# Designing a nanobody against photosystem reaction center subunit H

Target sequence, from subunit H of Sphingomonas oleivorans: MPTDAPSAPPPSAPSHATKPTSRLVASDRVEGAAVYARDGHKLGTVRSFIIDRISGQIVFVVMSVGGFLGLGQKYHPLPWDMLAYDEFKDGYVINFDLDMLHGSPSYRPDDAPEFDEAYGQRIATYYMPSRKADY

Starting nanobody sequence: QVQLQESGGGLVQPGGSLRLSCAASGSISNIYRMGWYRQTPGNQRELVATIFSNGYTNYADSLKGRFTISRENAENTVYLQMNSLKPEDTAIYYCKYVEFVRGPGLEDYWGQGTQVTVSS

Structure prediction before any mutation:
């Protein structure tokens, strides 16, 4: 739904590169976007995507957390479907708190794991541990 | 179906105060943020204030301490206390609720608006 409730013309769209207004968004508009916790505090930024080469689907987004001037960063893969765009923040929000992020699988930029099915399952299990029981 | 109803608008003299409230009918269980916007004829709707589910707030810079947003947790009611009102604050004020929805996303709900008129 558009952000406007009345029949009046919508407000002028921001010129920000990260605001998606349709089902499609260019990857360079998402890379570098801020990611926020549900309470509005900034967690980090989108660094990259993990794409299933066969299906073409984005499975995870890699968020860069911490560091100063690019030093001391950690990378946290997240299921892509947990990110919602918030036009107020001109960035993405996830529906969990900082403690969930702190316990999540992460790695340093210079010590990346192999992104295989086992690692992907570890990430998915962390964020949605009841999925296998539900549906 | 969530329906939002603003109240507390009206006519007030310059320097006066009003308190707007916005209540949701129906169930809204996963609020991300709530806020107030205002609009004058011929202009874009502008942000006044936002409050997040944990109480963190943000205000439009131009309103510098005159307006205060707050919420009542039990009923998901949001308030806007407007003090030191000026003729420039005359506008229709809208409340907005933003909910986390299943399938990743946010859903906006808008109120119908309440008129605030600051005039002698």
């Amino acid at each position: 739904m558009p952000t406007d409730a009345p029949s009046a013309p919508p407000p002028s769209a921001p010129s920000h590169a990260t605001k998606p207004t349709s089902r499609l968004v260019a990857s360079d508009r998402v890379e570098g976007a801020a990611v926020y916790a549900r309470d509005g505090h900034k967690l980090g930024t989108v660094r990259s995507f993990i794409i299933d080469r066969i299906s073409g689907q984005i499975v995870f987004v890699v968020m860069s957390v911490g560091g100063f001037l690019g030093l001391g960063q950690k990378y946290h893969p997240l299921p892509w479907d947990m990110l919602a765009y918030d036009e107020f923040k001109d960035g993405y929000v996830i529906n969990f708190d900082l403690d969930m992020l702190h316990g999540s699988p992460s790695y340093r930029p210079d010590d990346a794991p192999e992104f295989d099915e086992a690692y992907g399952q570890r990430i998915a299990t962390y964020y949605m541990p009841s999925r296998k029981a539900d549906y | 179906q969530v329906q939002l109803q603003e109240s507390g608008g009206g006519l007030v003299q310059p320097g006066g105060s009003l308190r707007l409230s916005c209540a949701a009918s129906g169930s809204i269980s996963n609020i991300y943020r709530m806020g107030w916007y205002r609009q004058t004829p011929g202009n874009q709707r502008e942000l006044v204030a936002t409050i997040f589910s944990n109480g963190y707030t943000n205000y439009a810079d131009s309103l510098k301490g005159r307006f205060t947003i707050s919420r009542e947790n039990a009923e998901n009611t949001v308030y806007l206390q407007m003090n030191s009102l000026k003729p420039e604050d005359t506008a229709i004020y809208y409340c907005k609720y933003v909910e986390f929805v299943r399938g990743p996303g946010l859903e906006d709900y808008w109120g119908q608006g309440t008129q605030v008129t600051v005039s002698s």

The site spans the target's strand residues Ala84, Asp86, Val93 and Ile94, loops carrying Arg38, Asp39, Phe88, Lys89 and Asn95, and a helix bearing Asp81. All structures and binding outcomes here are computed rather than measured.

Numbering is sequential along each chain, and residues belong to the binder unless marked as the target's. Each trial alters the parent, the best design so far, and is judged against it.

## Trial 1

With phenylalanine in place of Tyr32 and glycine in place of Pro104, do we lose affinity?

Result: Yes, predicted affinity falls sharply. In the parent, Tyr32 hydrogen-bonds to target Asp86 and Pro104 rests against target Asp81. The variant has no reliable pose; the missing hydroxyl or a looser CDR3 could be responsible.

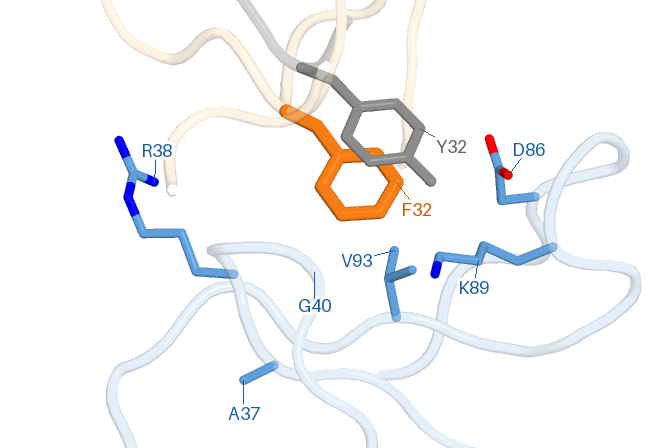
Phenylalanine (new, orange) in place of Tyr32 (old, gray), with target Arg38, Asp86 and Val93 (blue). These views use one predicted model apiece and draw its polar contacts as dashes; the text follows the consensus of the predictions, so the two can differ.

## Trial 2

Is alanine in place of Tyr32, with lysine in place of Pro104, harmful or helpful to the complex?

Result: Very harmful in the model, which cannot place the binder confidently. Alanine removes both the hydroxyl and the ring that lies against target Arg38 and Val93, though losing the proline may also matter.

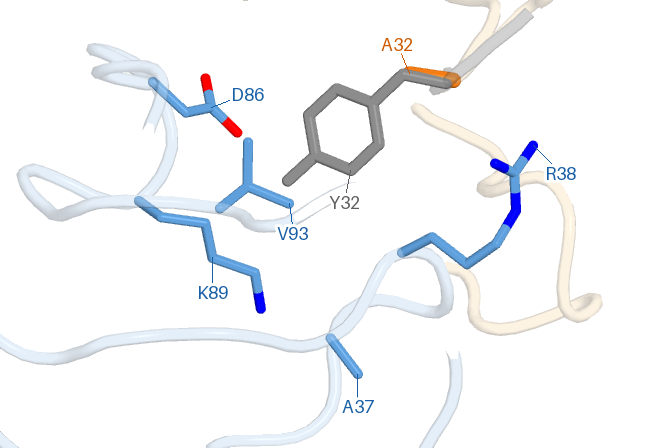
Alanine in place of Tyr32, overlaid on the parent's pose, with target Arg38, Asp86 and Val93.

## Trial 3

Does valine in place of Ile31, with aspartate in place of Asn54, weaken the interaction?

Result: Yes, the predicted interaction weakens, and the pose becomes uncertain. The parent's Ile31 bonds to target Arg38 through its backbone, which valine could also do. Asn54 sits against target Asp39, where aspartate may be repelled.

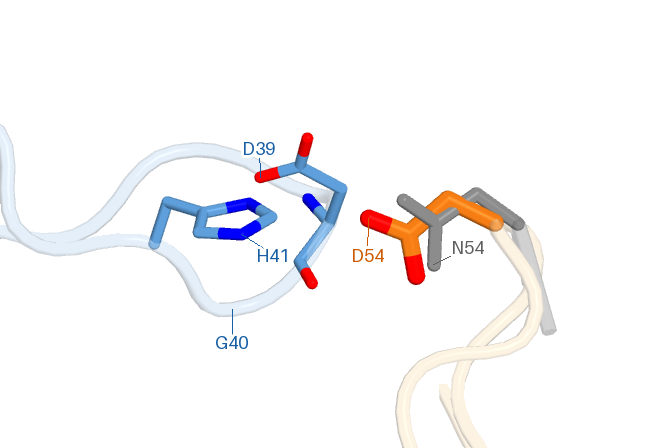
Aspartate in place of Asn54, overlaid on the parent's pose, with target Asp39 and Gly40.

## Trial 4

With valine in place of Phe52 and glycine in place of Pro104, do we lose affinity?

Result: Yes, computed affinity drops steeply. In the parent's CDR2, Phe52 contacts target Asp39, Gly40, Phe88 and Lys89. The variant has no dependable pose, and valine's effect cannot be separated from glycine's.

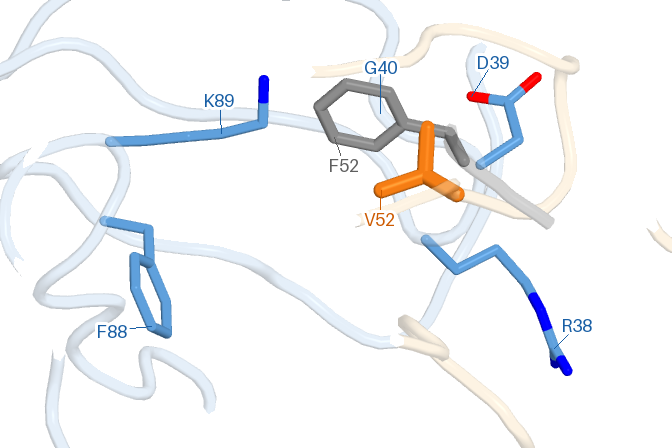
Valine in place of Phe52, with target Asp39, Phe88 and Lys89.

## Trial 5

Is glutamate in place of Phe52, with alanine in place of Glu107, harmful or helpful?

Result: Helpful, the model predicts, and this becomes the parent. Glu52 trades ring packing for a salt bridge to target Lys89, while position 107 has no lasting contact before or after. The bridge may outweigh Glu52's closeness to the like-charged target Asp86, although alanine could contribute. The pose shifts, costing the contacts of Ile31, Pro104 and Leu106 with target Arg38, Asp81 and Asp86, respectively.

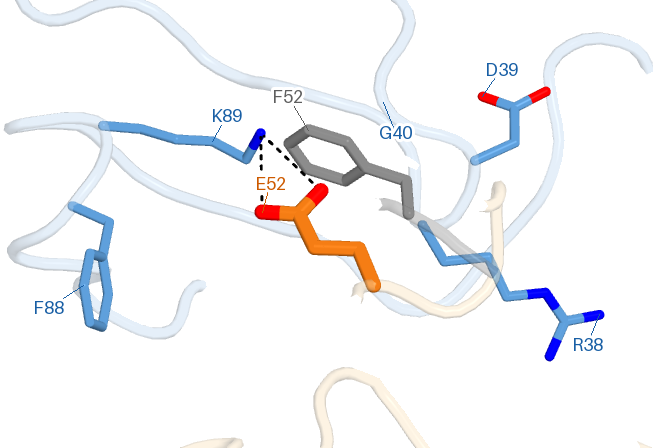
Glutamate in place of Phe52, with target Asp39, Phe88 and Lys89.

## Trial 6

Does glycine in place of Asn30, with phenylalanine in place of Glu52, weaken the interaction?

Result: Yes, the modelled interaction weakens greatly, leaving no trustworthy pose. Asn30 only brushes target Arg38 and Asn95, whereas Glu52 supplies a salt bridge. The starting design accommodates Phe52, so glycine's flexibility may add to the loss.

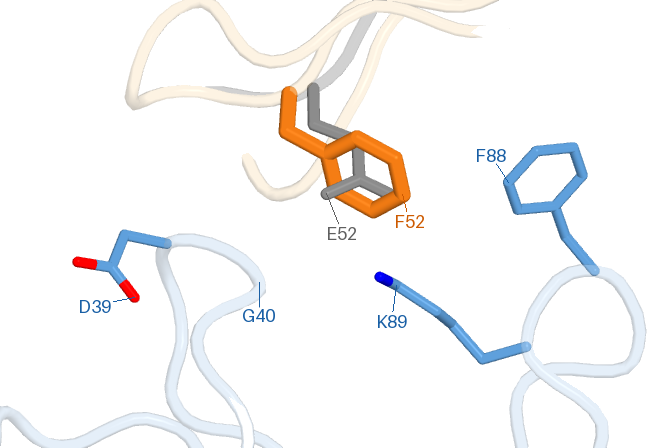
Phenylalanine in place of Glu52, with target Phe88 and Lys89.

## Trial 7

With asparagine in place of Ser29 and tyrosine in place of Phe100, do we lose affinity?

Result: Yes, the predicted loss is large, and the pose is unresolved. Ser29 has no persistent contact, but Phe100 in CDR3 nestles among target Arg38, Val93, Ile94 and Asn95. An added hydroxyl may fit poorly there.

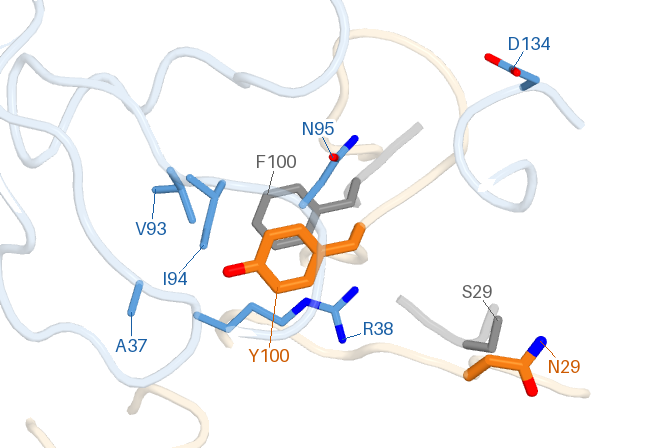
Tyrosine in place of Phe100 and asparagine in place of Ser29, with target Arg38, Val93 and Asn95.

## Trial 8

Is tyrosine in place of Phe100, with methionine in place of Leu106, harmful or helpful?

Result: Very harmful to the computed complex, which lacks a convincing pose. Methionine may not reproduce Leu106's fit against target Ala84 and Val93, but a second loss with Tyr100 casts suspicion on the hydroxyl.

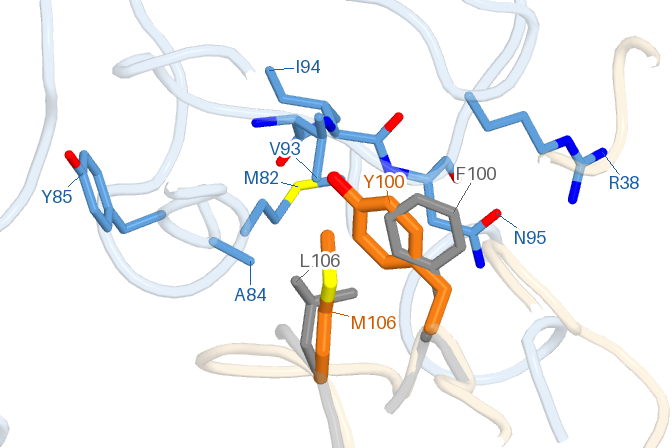
Tyrosine in place of Phe100 and methionine in place of Leu106, overlaid on the parent's pose, with target Ala84 and Val93.

## Trial 9

Does lysine in place of Arg33, with glutamate in place of Asp108, weaken the interaction?

Result: Yes, severely in the prediction, with no clear placement. Arg33 forms a salt bridge with target Asp86 and leans on target Phe88, while Asp108 lacks stable contacts. Lysine keeps the charge, so arginine's flat guanidinium group may matter.

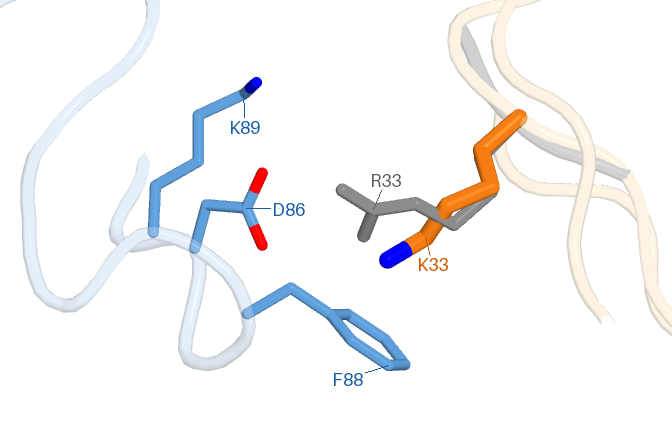
Lysine in place of Arg33, overlaid on the parent's pose, with target Asp86 and Phe88.

## Trial 10

With glutamate in place of Asn54 and asparagine in place of Phe100, do we lose affinity?

Result: Yes, expected affinity plunges, and the pose is uncertain. Asn54 hydrogen-bonds to the backbone of target Asp39, whose charge may repel glutamate. Small, polar asparagine probably cannot replace Phe100's hydrophobic packing.

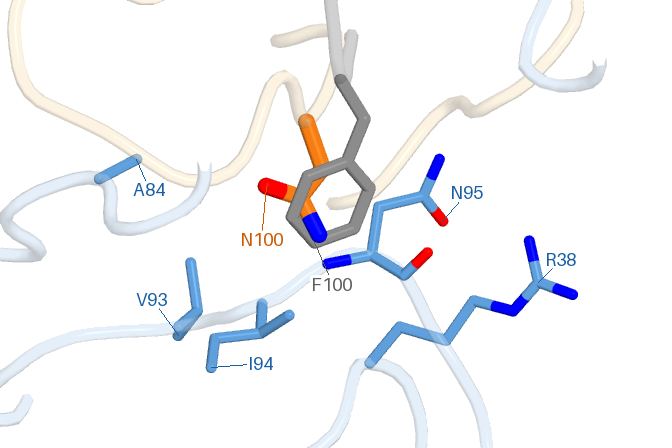
Asparagine in place of Phe100, overlaid on the parent's pose, with target Arg38, Val93 and Ile94.

## Trial 11

Is isoleucine in place of Pro104, with aspartate in place of Gly105, harmful or helpful?

Result: Harmful, by prediction. In a shifted pose, Ile104 presses against target Asp81, which proline only grazes, and position 105 still just brushes target Ala84. These contacts do not explain the loss.

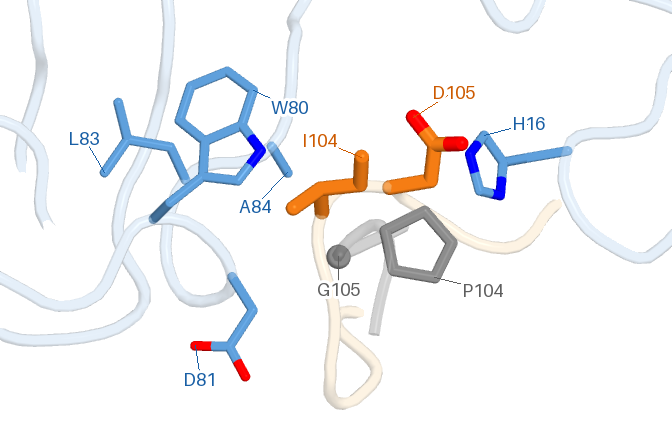
Isoleucine in place of Pro104 and aspartate in place of Gly105, with the parent overlaid on the new pose beside target Asp81 and Ala84.

## Trial 12

Does tryptophan in place of Ile31, with leucine in place of Pro104, weaken the interaction?

Result: No, the predicted interaction tightens, and both substitutions carry forward. Trp31 makes a backbone hydrogen bond to target Arg38 that the parent's Ile31 lacks, while Leu104 gives up proline's faint contacts. As the pose shifts, Asn30 hydrogen-bonds to target Asn95, and Arg102 gains packing and a salt bridge with target Asp81. The benefit may therefore come from repositioning neighbours.

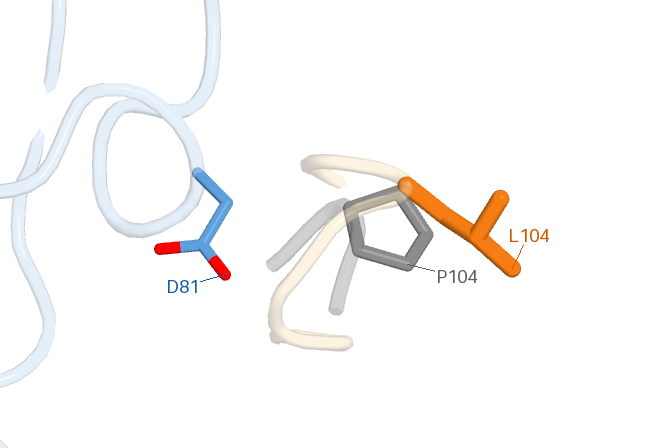
Leucine in place of Pro104, with target Asp81.

## Trial 13

With serine in place of Asn54 and aspartate in place of Asn58, do we lose affinity?

Result: No, we gain predicted affinity, and this becomes the parent. Ser54 stays against target Asp39 but exchanges the hydrogen bond there for a backbone-to-backbone bond with target Arg38. In the shifted pose, Ser53 also bonds to that backbone, Phe100 reaches target Ala84, and Arg33 no longer crowds the like-charged target Lys89. These gains may outweigh the costs: position 58 and Leu47 lose their packing against target Phe88, and Tyr32 loses a hydrogen bond to target Lys89.

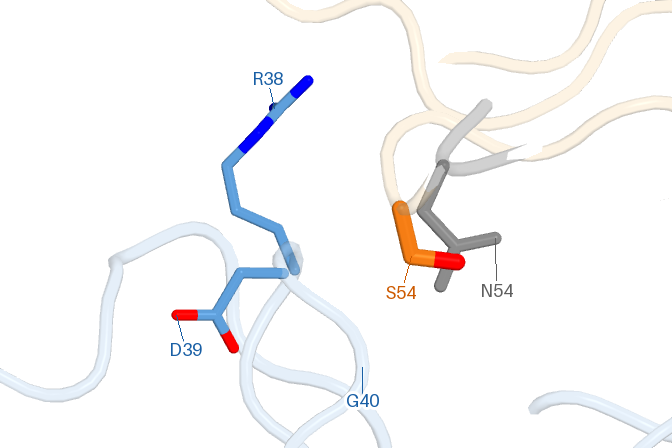
Serine in place of Asn54, with target Arg38, Asp39 and Gly40.

## Trial 14

Is tyrosine in place of both Phe100 and Arg102 harmful or helpful?

Result: Very harmful in the model, with no reliable pose. Arg102 lies against target Asp81, Met82 and Met128, and tyrosine cannot keep its salt bridge. That may compound the suspected misfit of Tyr100.

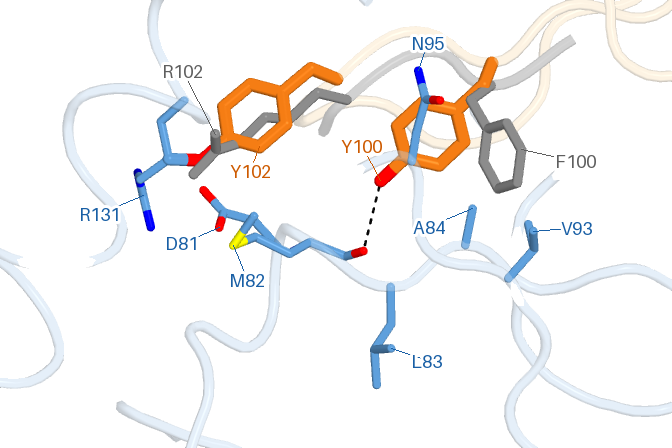
Tyrosine in place of Phe100 and Arg102, with target Asp81, Met82 and Val93.

## Trial 15

Does histidine in place of Phe100, with valine in place of Leu106, weaken the interaction?

Result: Yes, the computed interaction is far weaker, and its geometry is uncertain. Both parent residues touch target Ala84. A more polar ring and a shorter side chain probably cover this strand less well.

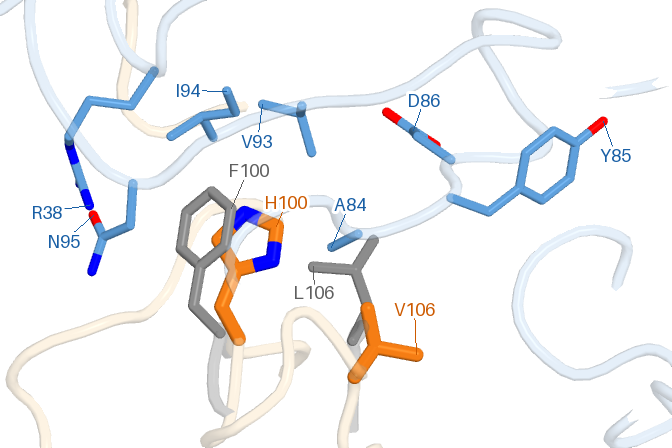
Histidine in place of Phe100 and valine in place of Leu106, overlaid on the parent's pose, with target Ala84, Asp86 and Val93.

## Trial 16

With threonine in place of both Asn30 and Arg33, do we lose affinity?

Result: Yes, predicted affinity falls heavily, and no dependable pose emerges. Short, neutral threonine cannot replace Arg33's salt bridge to target Asp86, and Asn30's hydrogen bond to target Asn95 may go too.

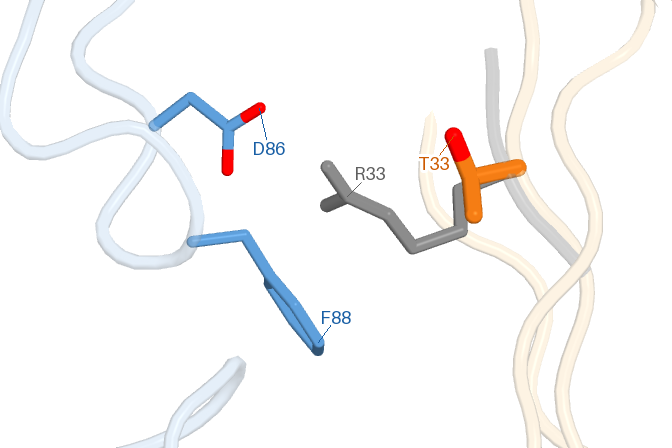
Threonine in place of Arg33, overlaid on the parent's pose, with target Asp86 and Phe88.

## What does this target want from a binder?

The best design comes from trial 13: QVQLQESGGGLVQPGGSLRLSCAASGSISNWYRMGWYRQTPGNQRELVATIESSGYTDYADSLKGRFTISRENAENTVYLQMNSLKPEDTAIYYCKYVEFVRGLGLADYWGQGTQVTVSS

It carries Trp31, Glu52, Ser54, Asp58, Leu104 and Ala107, and is predicted to bind far better than the starting nanobody, in a confident pose.

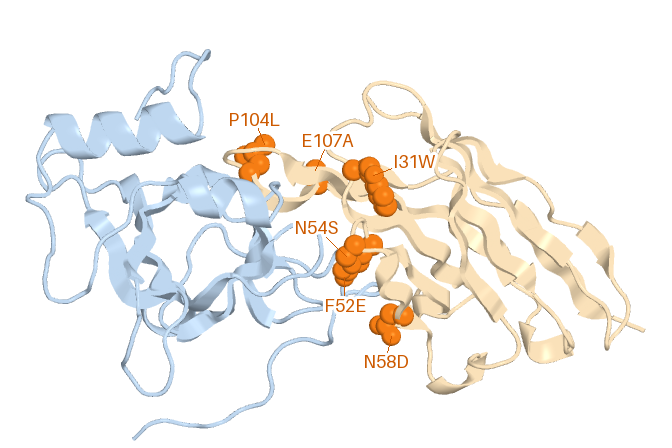
The final complex, with the target pale blue, the binder pale orange and the substituted side chains as orange spheres.

Because substitutions come in pairs, individual preferences are inferences. The predictions favor phenylalanine at 100 against target Val93 and Ile94, leucine at 106 beside target Ala84, and Tyr32 and Arg33 bonding to target Asp86. Around this core they favor complementary charges, with Glu52 facing target Lys89 and Arg102 facing target Asp81. Hydrogen bonds complete the interface: Asn30 to target Asn95, the Gly103 backbone to target Asp81, and Ser53 and the backbones of Trp31 and Ser54 to target Arg38.

The predictions argue against more polar replacements for Phe100, acidic residues at 54 beside target Asp39, glycine at 30 or 104, and even conservative changes to Tyr32 or Arg33.